# Designing a minibinder against an EthD family reductase

A glycine in one of the target's helices, having no side chain, left room for a binder phenylalanine to lie against the surface. The target was an EthD family reductase from Chloroflexota, and the binder a 73-residue miniprotein.

Target sequence: MSQFMVKFMILFAQPDQQDEFENIYNDFFALVERMPDITRRQVIDILGSPVGETGLFRILEVYFEDRPTMEAALRTKAGQEAGAELRRFKPGTFEMVFADVYEEEGGATADPKQTGS

Starting binder: MSRAERIRRLLDAAARRAERRRRRRRARGERATRRAAREDYRISVLVLNFLYGGEDDEILEIIARAWDEVSAQ

This is the structural model for those sequences.
Amino acid sequence: MSQFMVKFMILFAQPDQQDEFENIYNDFFALVERMPDITRRQVIDILGSPVGETGLFRILEVYFEDRPTMEAALRTKAGQEAGAELRRFKPGTFEMVFADVYEEEGGATADPKQTGS
Amino acid sequence: MSRAERIRRLLDAAARRAERRRRRRRARGERATRRAAREDYRISVLVLNFLYGGEDDEILEIIARAWDEVSAQ
């Protein structure tokens, strides 16, 4: 049976000045970490695209057990502080989305000769 | 324009956007219930709470009232 979760994602565009971006991002991420009931966090640094340039720079994914839990966490003081920090990024340089997640156990390719081959 | 007025305009825009999405789905022959449109709006209110709810007490109250209204059905 698949495991159901929910997450919010922040998709960050390529910044004009990366050091300025990282300073704000570090403050933002520290505030996100204070939100209650997070089950999983992933920071995804985009390596590029085989078809040329990509506008994506980084994706933050924050997981919760279910939707009411995520909603409650976002509405806490810690959530609101993180949201206020997110607004320090230049307008139009991030997108926030919410998603249902199905994650099945054992998602690796089965191979009797282990990884080292 | 005051920050409170801007937030109220954002809430109104979110409600109109949810309704436009419902109408477009119906025009494509897809299932598009008023409950689903209410949920779209509810998500928008959640985003506004996240982004603006910590700005000051007046802003928080405006958004919290919208949240309570949409959550009460």

That glycine was the target's G83, and the phenylalanine the binder's F50, on helix 2, which supplied most of the interface. All structures and effects here came from computer prediction, with nothing measured. Each variant was built on and compared with the reference, the best design up to that point. Mutations always name binder residues.

## 1. I43L

I43, on helix 2, lay against the target's F98. The predicted effect of I43L on binding was an improvement, and the variant became the reference. Leucine touched the same ring, so contacts did not explain the gain; its greater preference for helices may have helped.

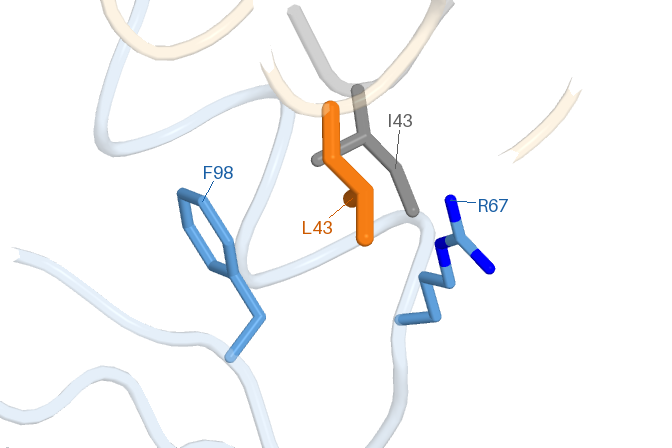
I43L near the target's R67 and F98, with the old side chain gray, the new one orange and target residues blue. Dashes in these pictures mark polar contacts in a single prediction; a bond that most other predictions lack is treated as absent in the text.

## 2. I7M/G54L

I7, on helix 1, had no consistent target contact, while G54, on helix 2, grazed the target's Q80. Predicted binding after I7M/G54L was far weaker. The binder could not be placed reliably, and this variant alone could not separate the two mutations.

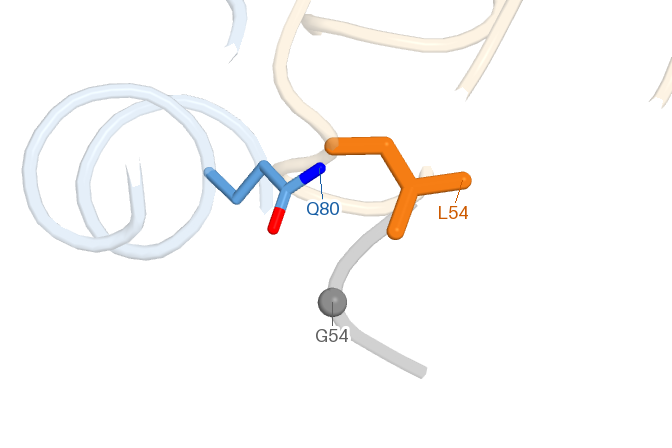
G54L beside the target's Q80, with the variant overlaid on the earlier pose.

## 3. G54L

Here G54, next to the target's Q80, changed alone. With G54L, modelled affinity fell sharply. The pose was again uncertain, so this mutation sufficed to reproduce the previous loss. Leucine may have been too bulky, or the backbone may have needed glycine's flexibility.

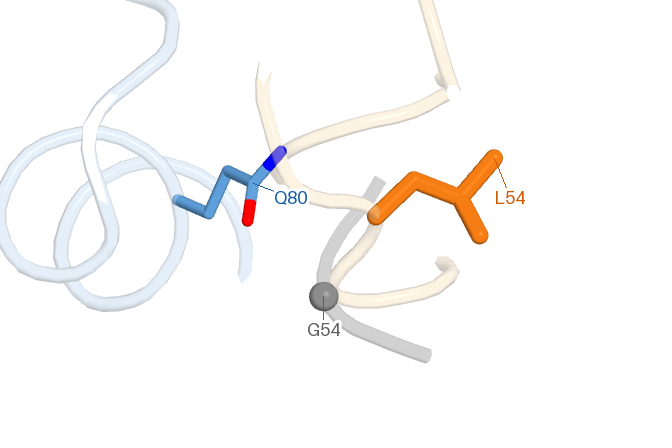
G54L alone near the target's Q80, superimposed on the earlier pose.

## 4. A37L

A37 sat on helix 2 with no lasting target contact. The computed effect of A37L on binding was a large reduction. Leucine also stayed clear of the target, and the binder's E55 gained contact with the target's R87. Neither observation explained the loss.

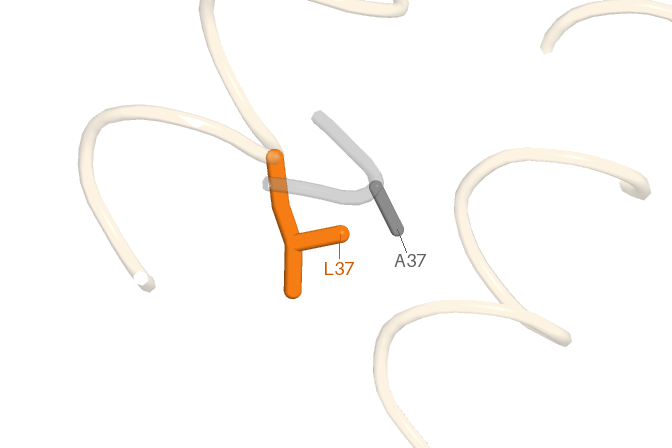
A37L, with no target residue close enough to draw.

## 5. F50Y

F50 nestled among the target's L74, G79, A82, G83, L86 and M96. After F50Y, binding was predicted to be much poorer. No dependable pose emerged. Tyrosine adds only a hydroxyl, which suggests that this largely nonpolar pocket had neither room nor a partner for it.

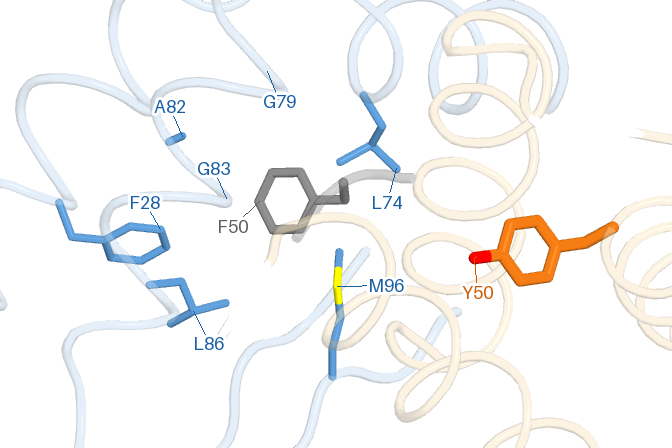
F50Y overlaid on the earlier pose, among the target's F28, L74, G79, A82, G83, L86 and M96.

## 6. A36Q/L51M

On helix 2, A36 had no regular target contact, while L51 touched the target's L86 and R87 and made a backbone hydrogen bond to R87. With A36Q/L51M, predicted affinity climbed, and both mutations were carried forward. Q36 remained off the interface. M51 kept the R87 interactions and traded L86 for the target's F94. Methionine's longer, flexible chain plausibly helped, though neither mutation was tested alone.

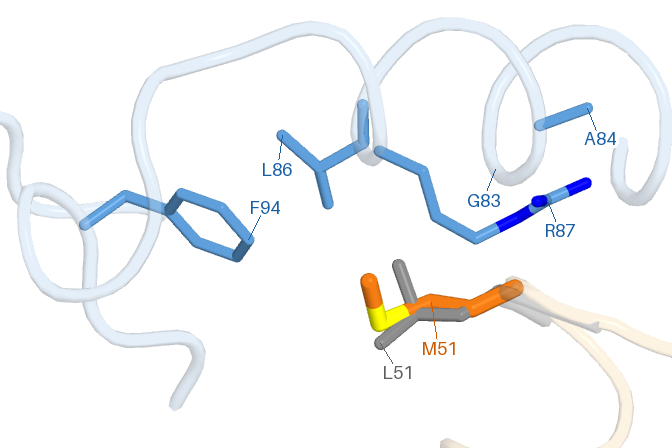
L51M with the target's G83, A84, L86, R87 and F94.

## 7. L46K

L46, on helix 2, rested against the target's E71, L74, R75 and F98. The effect of L46K on modelled binding was a steep reduction. The binder had no trustworthy placement. Although E71 offered an opposite charge, lysine would probably have been partly buried against nonpolar residues and close to the positive R75.

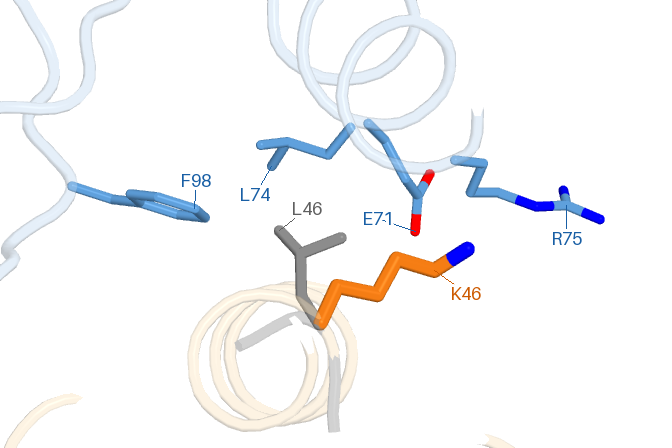
L46K among the target's E71, L74, R75 and F98.

## 8. E39D

E39, on helix 2, formed a salt bridge with the target's R67 but lay near its like-charged E71. Predicted binding after E39D was essentially unchanged, and the reference kept E39. Aspartate retained the bridge without the close approach to E71, and the binder's L43 gained contact with R67. Either acid apparently served.

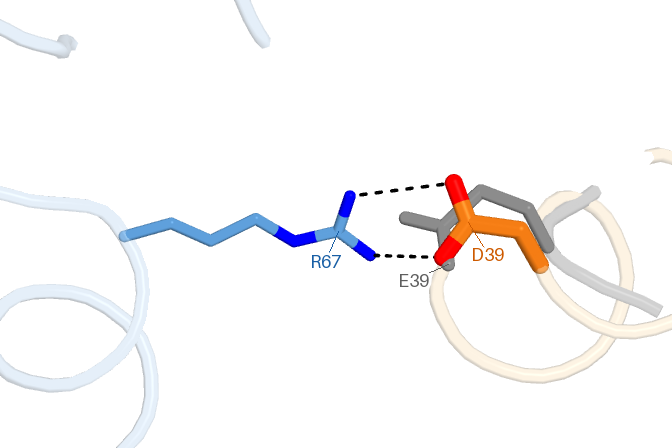
E39D beside the target's R67.

## 9. E55K

E55, on helix 2, only brushed the target's R87 in the reference. With E55K, expected affinity dropped steeply. Lysine found no consistent partner. Reversing the charge near an arginine may have turned attraction into repulsion, which can act without close contact.

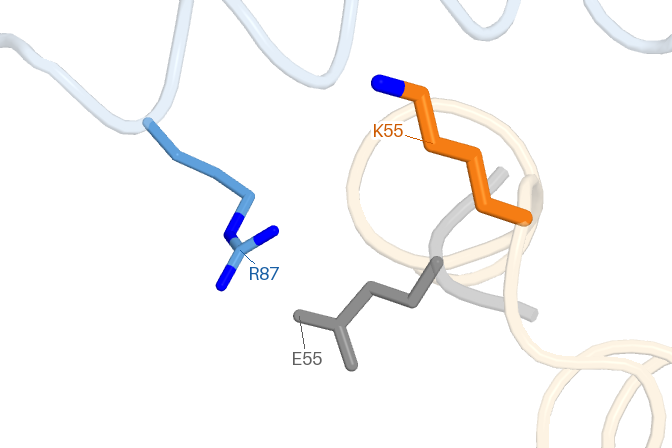
E55K near the target's R87.

## 10. E55R

The same glutamate, lightly touching the target's R87, became arginine. The predicted effect of E55R on binding was a large reduction. Arginine reached the target's A84, evidently without compensating. Both basic replacements thus pointed to positive charge being unwelcome near R87.

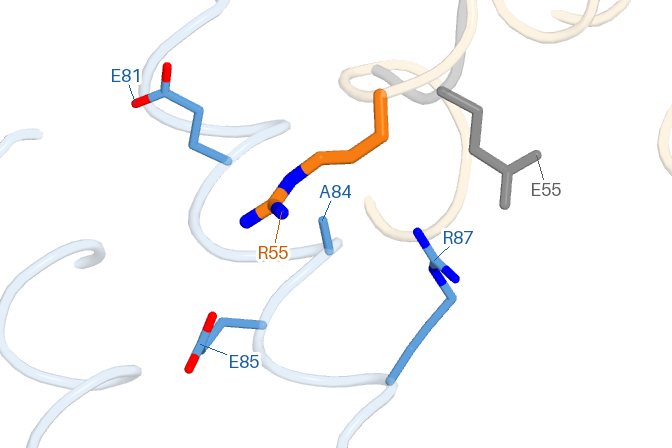
E55R with the target's E81, A84, E85 and R87.

## 11. E39W

E39 still paired with the target's R67, close to E71. Computed binding after E39W was weaker. Tryptophan lay against R67 but could not form a salt bridge. Since aspartate had been tolerated, the negative charge probably mattered more than added surface.

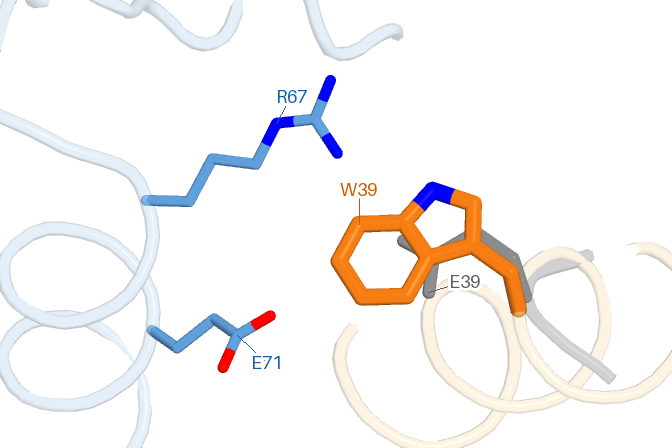
E39W near the target's R67 and E71.

## 12. M51W/W67F

M51 touched the target's R87 and F94, with a backbone hydrogen bond to R87; W67, on helix 3, leaned on the target's E71 and R75. With M51W/W67F, predicted affinity plunged. The pose was unresolved. Crowding at position 51 or reduced coverage at 67 could have been responsible, but neither was isolated.

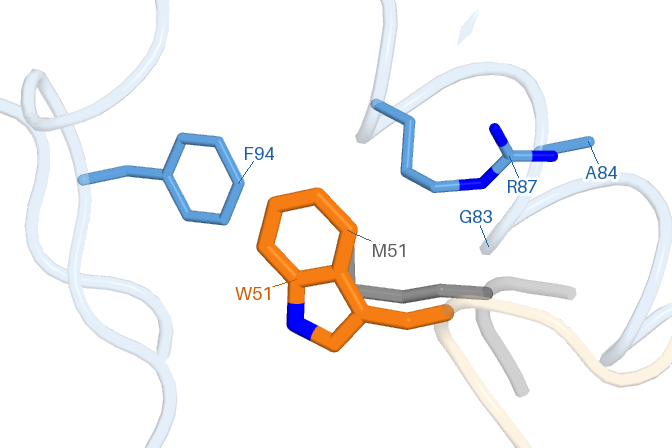
M51W with the target's G83, A84, R87 and F94.

## 13. F50P/Y52M

F50 occupied the pocket beside the target's G83, and neighboring Y52 lay along the target's R87. The modelled effect of F50P/Y52M on binding was a severe reduction. No reliable arrangement was found. Proline removes the ring and tends to break helices, making it the likelier cause, though Y52M may have contributed.

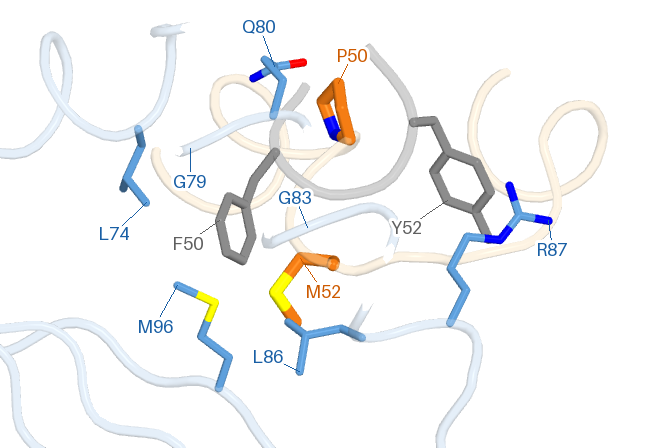
F50P/Y52M with the target's L74, G79, Q80, G83, L86, R87 and M96.

## 14. L60Q

L60, on helix 3, skimmed the target's Q80. Binding after L60Q was predicted to be about the same, and the mutation was not kept. Glutamine made equally faint contact, suggesting that this peripheral position asked little of its side chain.

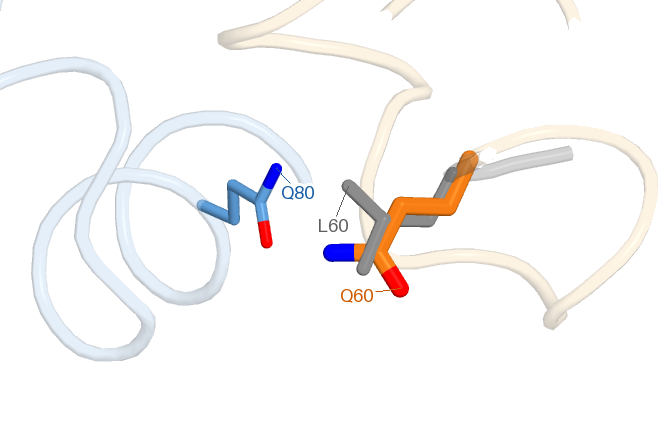
L60Q near the target's Q80.

## 15. N49D

N49, on helix 2, hydrogen-bonded to the target's Q80. With N49D, computed affinity declined. Aspartate formed a salt bridge with the target's R75 and a backbone hydrogen bond to Q80, while the binder's W67 lost contact with the target's E71. The bridge may not have repaid the cost of shielding a charge from water and disturbing W67.

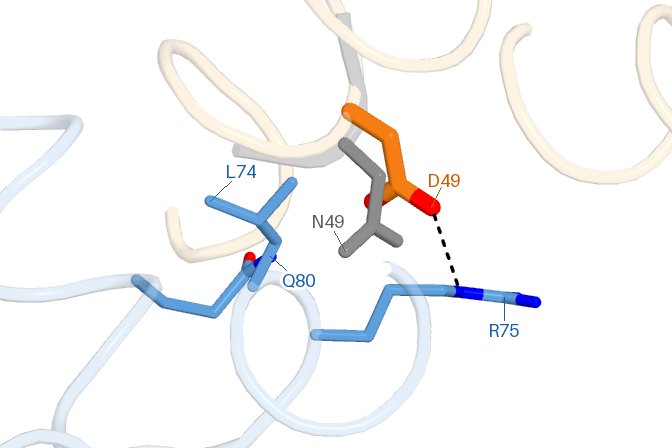
D49 from N49D with the target's L74, R75 and Q80.

## 16. L43F/F50Y

L43 by now only grazed the target's F98, while F50 sat in its pocket by G83. The predicted effect of L43F/F50Y on binding was a large reduction. The binder's placement was uncertain. F50Y had done the same alone, so little could be learned about L43F beyond its failure to compensate.

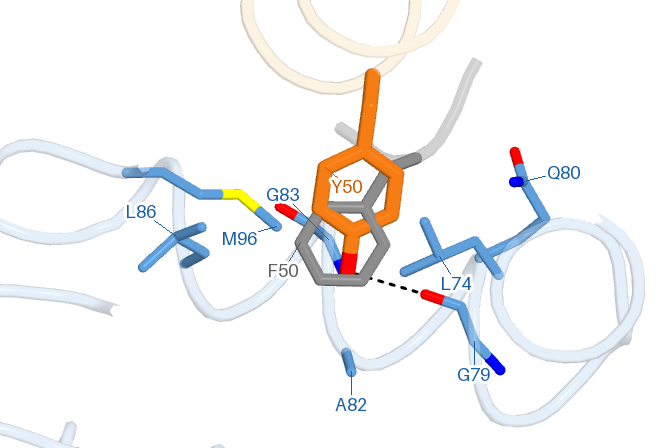
F50Y with the target's L74, G79, Q80, A82, G83, L86 and M96.

## 17. F50W

F50, enclosed by the target's L74, G79, A82, G83, L86 and M96, became tryptophan. Modelled binding after F50W was far weaker. W50 kept those neighbors, reached the target's F8, I10 and F28, and hydrogen-bonded to the backbone of G79. The binder's M51 shifted from the target's F94 to L86. Despite the added contacts, the larger ring probably strained a pocket better fitted to phenylalanine.

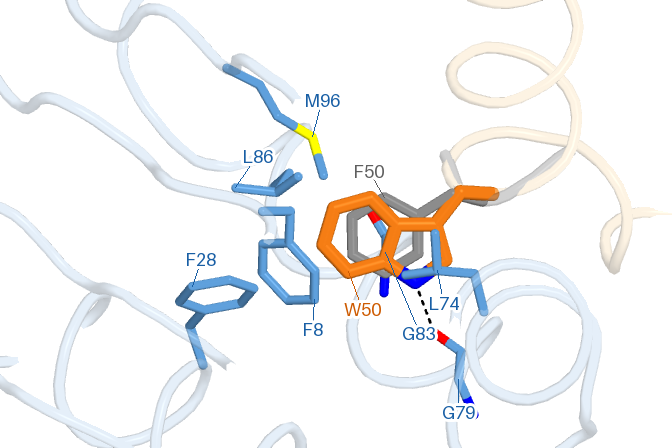
F50W among the target's F8, F28, L74, G79, G83, L86 and M96.

## 18. N49Y

N49 still held its hydrogen bond to the target's Q80. With N49Y, predicted affinity rose, and the variant became the reference. Tyrosine gave up that bond and lay against the target's R75. Aromatic rings associate well with arginine, and this contact may have been worth more than the polar bonds of asparagine or aspartate.

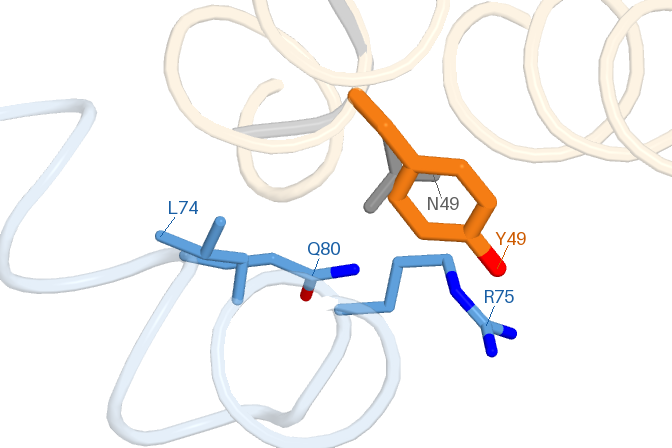
N49Y with the target's L74, R75 and Q80.

## What the predictions favored

The best design was the last variant, carrying A36Q/I43L/N49Y/L51M. It was predicted to bind far better than the starting design, with a confidently modelled interface.

Final binder: MSRAERIRRLLDAAARRAERRRRRRRARGERATRRQAREDYRLSVLVLYFMYGGEDDEILEIIARAWDEVSAQ

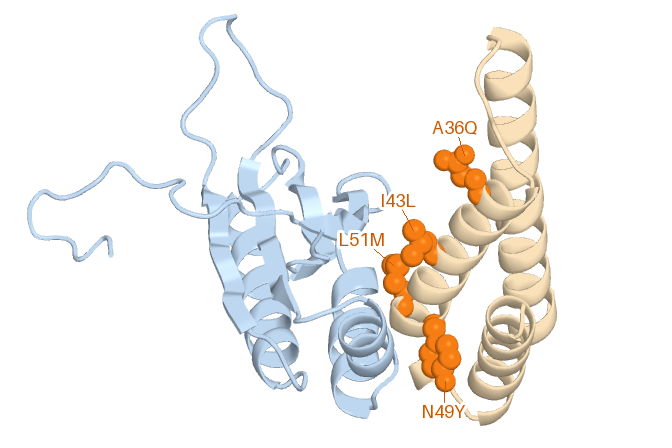
The final complex, with the target pale blue, the binder pale orange and side chains that differ from the start as orange spheres.

The predictions favored a closely fitted nonpolar center on the binder's helix 2: phenylalanine at 50 beside the target's G83, leucine at 46 against L74 and F98, and L43 with the untested V47 over F98. Methionine at 51 reached the target's L86, R87 and F94, though its benefit was seen only together with A36Q.

Around that center, they favored tyrosine at 49 against the target's R75, an acid at 39 for R67, and glutamate at 55, which formed a salt bridge with R87 in the final model. The binder's R42 paired with the target's E71, Y52 lay along R87, and W67 covered E71 and R75, but none was changed alone.

The predictions argued against larger or more polar rings at binder position 50, lysine at 46, aspartate at 49, tryptophan at 39, positive charge at 55, and leucine at 37 or 54. On this surface, fit and suitable charge appeared to matter more than added contacts.